# Shaping a nanobody interface against phytanoyl-CoA dioxygenase

The target was a bacterial phytanoyl-CoA dioxygenase, possibly a single domain of the protein.

Target sequence: MNQNCQGLSKHEVQQYHDNGWIGPLTLISELEMAEFRKRLDIEIFEPALESKIDEKNFCHNRHLDNSTVYQLLTHPNLAKKAESILGPDIVLWRSNFQLKLPLSQQDEWDTGVPWHQDSAYFQPSPNVILSAWIAIDHVEKSNGCMQILSGSHKKLCPHIQNDGLEMFEKTADIDAFEPNNSIFIELNPGEFIFFDGSTLHSSLPNKSETRRLGISPRLTVPFVNLGERWSNSALMLTGKDYMGNFDIMLPPSL

Starting nanobody (VHH): QVQLVESGGGLVQPGGSLRLSCAASGFTLSNNPMTWVRQAPGKGPEWIATIGPYGGTLYDDSTKGRFTISRDNAKNTLYLQMTSLKPEDTALYYCAKTTWMTLRGTDLEIDYRGPGTQVTVSS

This is the structural model for those sequences.
Amino acid sequence: MNQNCQGLSKHEVQQYHDNGWIGPLTLISELEMAEFRKRLDIEIFEPALESKIDEKNFCHNRHLDNSTVYQLLTHPNLAKKAESILGPDIVLWRSNFQLKLPLSQQDEWDTGVPWHQDSAYFQPSPNVILSAWIAIDHVEKSNGCMQILSGSHKKLCPHIQNDGLEMFEKTADIDAFEPNNSIFIELNPGEFIFFDGSTLHSSLPNKSETRRLGISPRLTVPFVNLGERWSNSALMLTGKDYMGNFDIMLPPSL
Amino acid sequence: QVQLVESGGGLVQPGGSLRLSCAASGFTLSNNPMTWVRQAPGKGPEWIATIGPYGGTLYDDSTKGRFTISRDNAKNTLYLQMTSLKPEDTALYYCAKTTWMTLRGTDLEIDYRGPGTQVTVSS
């Protein structure tokens, strides 16, 4: 009984285009997300942390091999709202868990995520990427929420190769933009935002004793070319692939 | 040297319209996030709207669709266009130079603010 599968209003779509993001939006209730969180902890995070597996190895593209992640990221409330921005044919081509452990469980190197634009890294042609950031845990400044620069998506700025632990991330050149006017994206479990691939964003380190967990599905349309590197982990979220730019995979087994 | 001076308040009937202005001096308005806040007697301050240096706007839900924030960079002036005014919109309205805010406007950092202009909506 899911009655809230509405798209975005025309005003919300306009705000997205003006600001490069929109939210907070509701995916599911806090109680429903608590049930998903329990399943995700049992199926993914407890085993991976006990085995000390590199978190990048269990946090990427789990929509392809975990039915709980698939159910969450193909939820009608996500799909219907994404249709308002991207139209009826939508590719889910990547997903990333965004995990920040409680302070007492961290190594000393957690310094947050520097300012960047995802499209500088993924290099879509044309430049059309829609990402969501979905809160699984409660997210606030003290546990490392995202911050975003409204309206910054209208221009890609130069990026500098980051030599930190994130091999695939680049940092926006601080001399090329003004980091003022940040919006701290505090979310309750089950809420999300959409943001454009060129919207400047960053996140604080988690300095609290509460875990910060979210998940970021990455969406685009069939005519976008993301190259061979990013085209082999895709599912259709809605509609049909008329173009062949992606290797469209089957949903995971139950 | 930073100054913000609001004007355009007054008495208006329900359903009416007003345009508030905020003249800025001592800094370039377009390089900074600018915010409208209101405060009714006996209540805490309420965030209304913010416009960022990149032109993005954000609105409180209670006034969304009725109020529009804008600016004129040549005049270094911020505006709030208010329409469909209701008695509960009665408050002191002030503009502020802000640095950051939370998504819902429940927390924000004000660098400078003006003395405000009174808006009274009554029949």

The target site comprised a short strand, Ser182 to Phe184, its flanking loops, and nearby residues including Asn19, Trp21, Lys141, Gly151 and Glu191. Numbering runs sequentially along each chain, without an antibody scheme. All structures and outcomes here were computed predictions about the interface, not measurements. Each trial altered the parent sequence, meaning the best design up to that point, and was compared with it.

## The binder's loops around the target strand

The first trial, G52L, replaced a CDR2 glycine that only grazed the target's Asn181. With this replacement, the binder ended up binding better in the prediction, and the variant became the parent sequence. Leu52 rested against the target's Trp21 and Ile183, probably covering nonpolar surface that glycine could not reach.

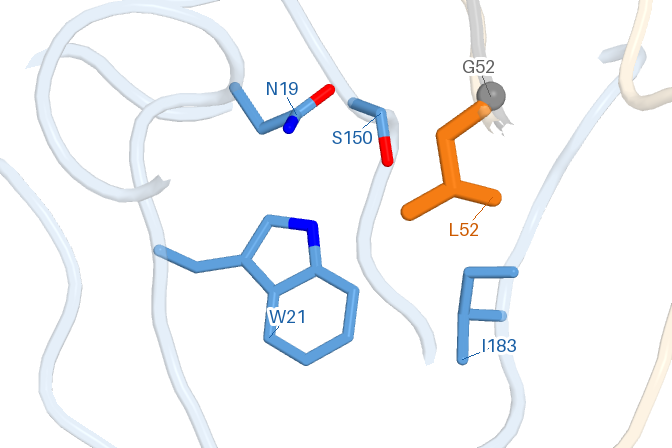
G52L near target Trp21 and Ile183, with the old binder overlaid on the new pose (old side chain gray, new orange, target blue). The close-ups each come from a single predicted structure, whose polar contacts are dashed; a bond that most other predictions lack is treated as absent in the text.

W100F shrank a CDR3 tryptophan that lay against the target's Phe184. The predicted effect was strongly unfavorable, and Trp100 stayed. The variant could not be placed reliably on the target, suggesting that a single ring was a poor substitute for the broader indole.

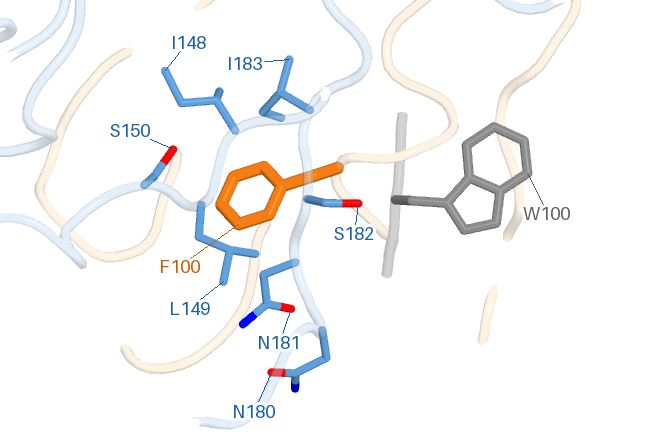
W100F, overlaid on the earlier pose, near target Asn180 to Ile183.

L29I and D107E came together. Leu29 in CDR1 had no consistent target contact, while Asp107 in CDR3 formed a salt bridge with the target's Lys141. For this pair, predicted binding was higher, and both were carried forward. Ile29 still lacked a steady contact, and Glu107 kept the bridge despite lying near the target's similarly charged Glu186. Glutamate's longer reach may have helped, but neither replacement was tested alone.

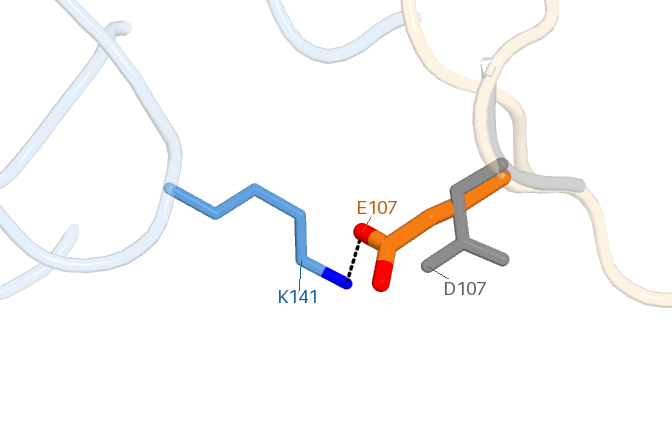
D107E beside target Lys141.

W100V put a small, branched side chain in place of Trp100, which touched the target's Phe184 and now shared a backbone hydrogen bond with its Asn180. Once valine was in place, the binder was predicted to bind far more loosely, so it was dropped. No dependable pose emerged, perhaps because valine covered too little surface.

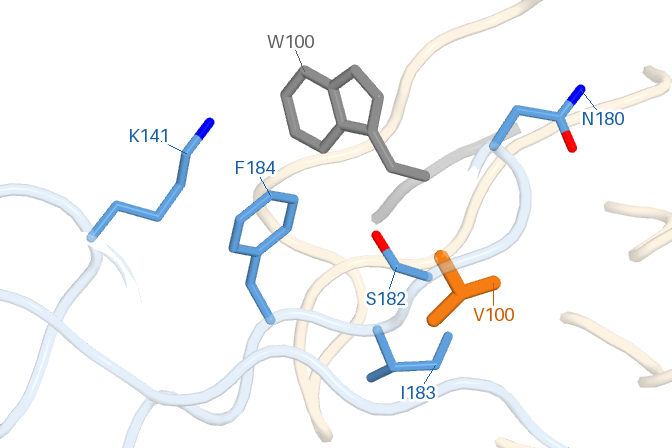
W100V, overlaid on the earlier pose, near target Lys141, Asn180 and Phe184.

## The flanks of the site

L103Y and R104Y changed adjacent CDR3 residues. Leu103 nestled among the target's Trp21, Gly23, Pro24 and Ile183 and hydrogen-bonded backbone to backbone with Phe184. Arg104 touched the target's Pro24, hydrogen-bonded to the Glu186 backbone and formed a salt bridge with Glu191. The binder ended up with far worse predicted binding, and the pair was discarded. There was no trustworthy pose to inspect, though crowding at 103 and lost charge at 104 were both plausible causes.

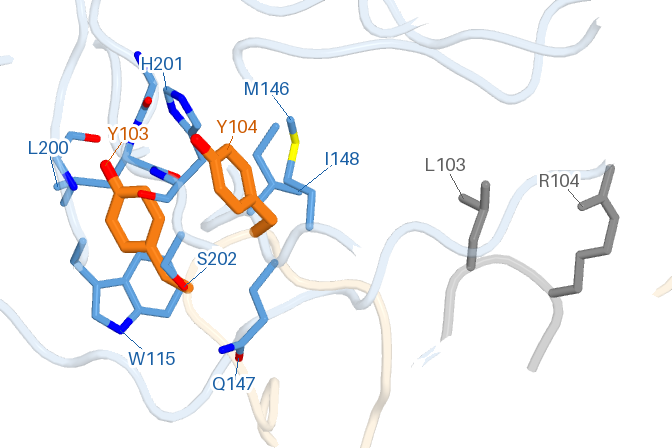
L103Y and R104Y, overlaid on the earlier pose, with target residues including Trp115, Gln147 and His201.

Y54F and L58F followed in CDR2. Tyr54 lay against the target's Ser150, Gly151 and Lys154, while Leu58 only brushed its Trp21. The modelled effect was highly unfavorable, and neither was kept. Phe54 met the target's Asp18 and Gly151, and Phe58 gained fuller contact with its Trp21. The tyrosine hydroxyl may have suited that polar patch, or the ring at 58 may have disturbed the fit.

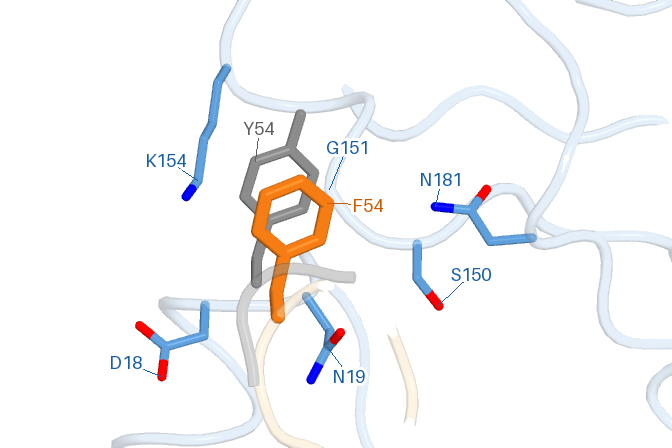
Y54F among target Asp18, Ser150, Gly151 and Lys154.

R104E reversed the charge of the arginine paired with the target's Glu191. For this variant, predicted binding was much lower, so Arg104 remained. No reliable pose was found. A likely reason was repulsion from the target's acidic Glu186 and Glu191.

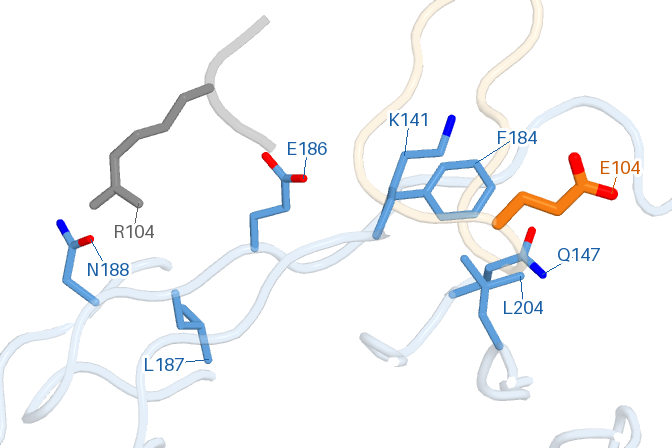
R104E, overlaid on the earlier pose, near target Lys141, Phe184 and Glu186.

## Around the target's Asn181 and Ile183

M101L altered a CDR3 methionine that leaned on the target's Ile183 and made backbone hydrogen bonds with its Ser182 and Phe184. With leucine installed, the binder was expected to hold the target far more loosely, and Met101 was retained. Leu101 preserved all those contacts, although the binder's Trp100 lost its bond to the target's Asn180. The contacts did not readily explain so large a drop.

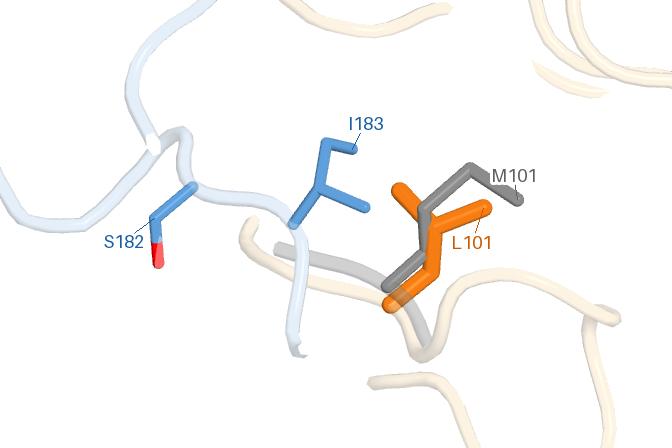
M101L beside target Ser182 and Ile183.

P33R and W100R introduced two arginines. Pro33 in CDR1 had touched the target's Asn181, and Trp100 its Asn180 and Phe184. The binder came out far worse in predicted binding, and the parent sequence stood. The variant's placement was uncertain. Long, charged side chains may have fitted poorly beside the strand's nonpolar residues, but their effects could not be separated.

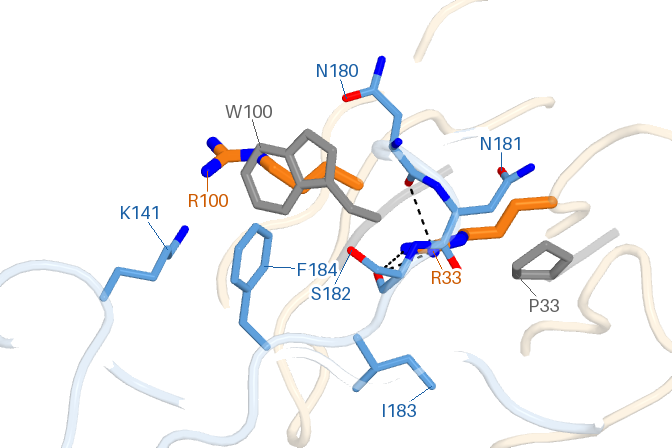
P33R and W100R near target Lys141, Asn181 and Phe184.

P33L replaced the same proline, beside the target's Asn181, on its own. The predicted effect was favorable, and Leu33 joined the parent sequence. It touched the target's Asn181 and Ile183, and its backbone hydrogen-bonded to Asn181, as did those of the binder's Asn31 and Thr99. Leucine probably helped by adding nonpolar reach and a backbone NH, which proline lacks.

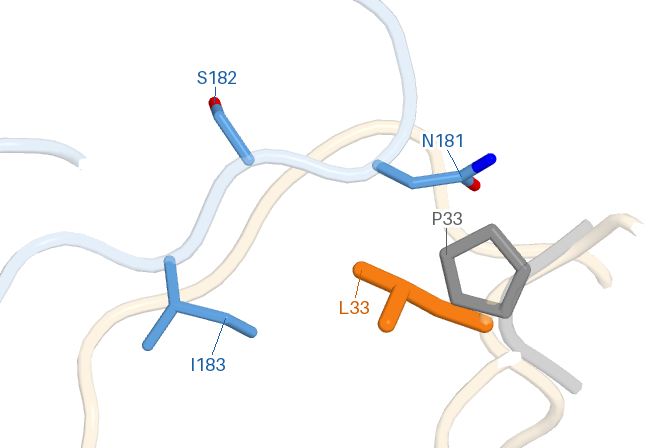
P33L beside target Asn181, Ser182 and Ile183.

## CDR2 and the neighboring loops

N32L and Y54K were paired next. Asn32 in CDR1 skimmed the target's Asn181, and Tyr54 contacted its Asp18, Ser150, Gly151 and Lys154. For this pair, computed binding was roughly steady, and the parent sequence was unchanged. Leu32 remained marginal, while Lys54 touched the target's Asp18 and made a backbone hydrogen bond to its Asn19. Gains and losses may have balanced.

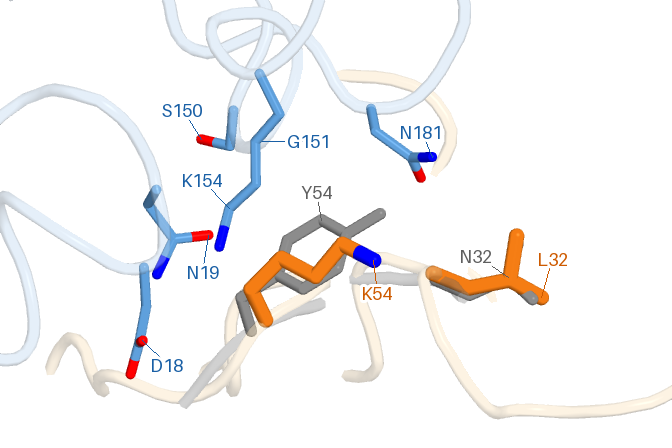
N32L and Y54K with target Asp18, Asn19, Lys154 and Asn181.

G56A was combined with W100F. Gly56 in CDR2 lightly touched the target's Gln15 and Asn19, and Trp100 now lay against its Lys141 and Phe184. Once both were introduced, modelled binding was far looser, and neither was adopted. Ala56 met the target's Gln15, while Phe100 contacted Ser182 and Phe184 but not Lys141. Since W100F had also fared badly alone, losing the indole was the likelier cause.

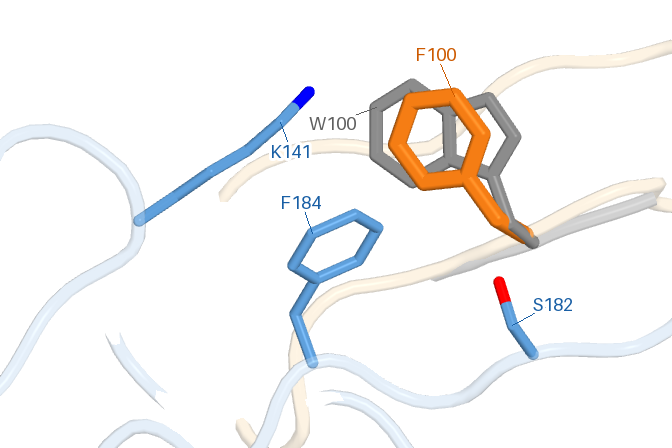
W100F with target Lys141, Ser182 and Phe184.

L52F and R104K changed the leucine lying against the target's Asn19, Trp21 and Ile183 and the arginine bridging to its Glu191. The binder ended up with much worse predicted binding, and both were set aside. Phe52 touched the target's Ser150 and Ile183, leaving Trp21, while Lys104 touched its Pro24 without forming the salt bridge. Either loss could have mattered.

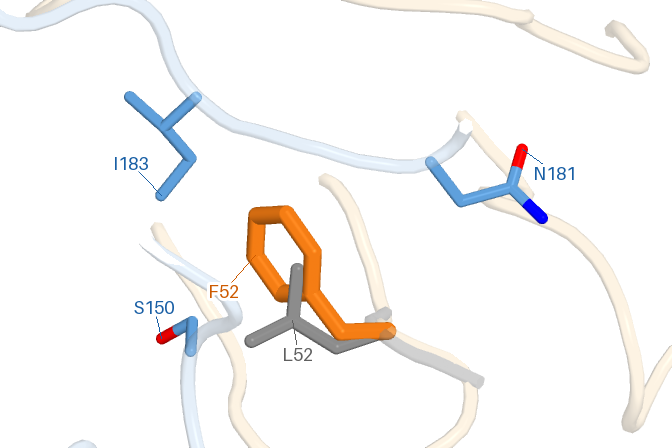
L52F near target Ser150, Asn181 and Ile183, with the old binder overlaid on the new pose.

I29V trimmed a CDR1 residue that had no lasting target contact. It had essentially no predicted effect, and Ile29 stayed. Val29 made no steady contact either, which probably explained the tolerance.

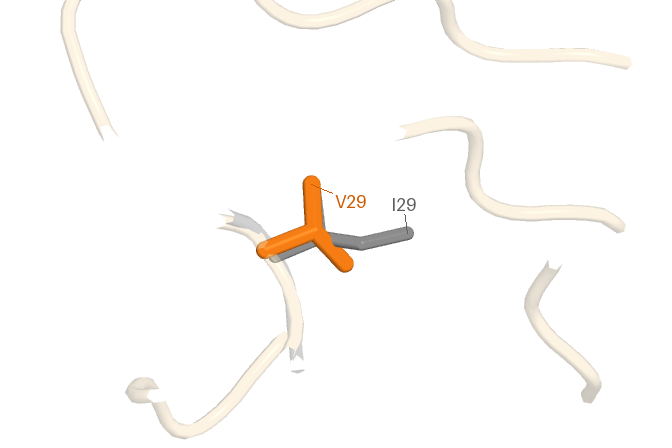
I29V, with no target residue close enough to draw.

## What the interface favored

The best design carried L29I, P33L, G52L and D107E. Its interface was confidently modelled, and its predicted binding was far better than that of the start.

Final sequence: QVQLVESGGGLVQPGGSLRLSCAASGFTISNNLMTWVRQAPGKGPEWIATILPYGGTLYDDSTKGRFTISRDNAKNTLYLQMTSLKPEDTALYYCAKTTWMTLRGTELEIDYRGPGTQVTVSS

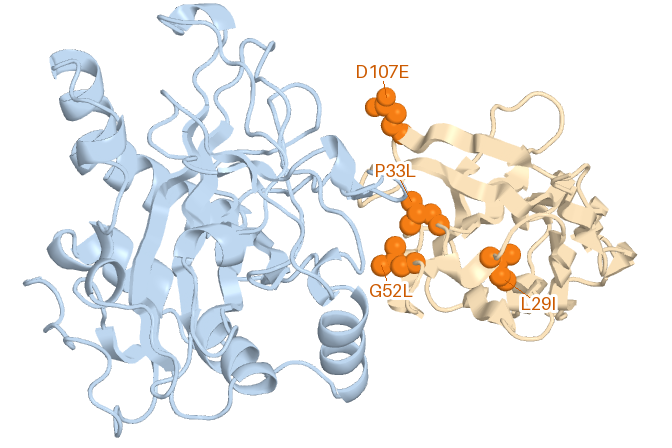
The final complex, with the target pale blue, the binder pale orange and side chains differing from the start as orange spheres.

The predictions favored a CDR3 whose backbone paired with the target from Asn181 to Phe184, through binder positions 99, 101 and 103. Its preferred side chains were a broad tryptophan at 100, a flexible methionine at 101, arginine at 104 facing the target's Glu191, and an acidic residue at 107 facing its Lys141. Leucines at binder positions 33, 52 and 103 covered the nonpolar surface around the target's Ile183 and Trp21, although 103 was varied only in a pair. A polar side chain seemed to suit position 54, and position 29 tolerated modest aliphatic changes.

The predictions argued against shrinking the binder's Trp100, putting leucine at 101 or reversing the charge at 104. More tentatively, since each came with a second replacement, they also disfavored aromatic rings at 52, 58 and 103 and lysine at 104.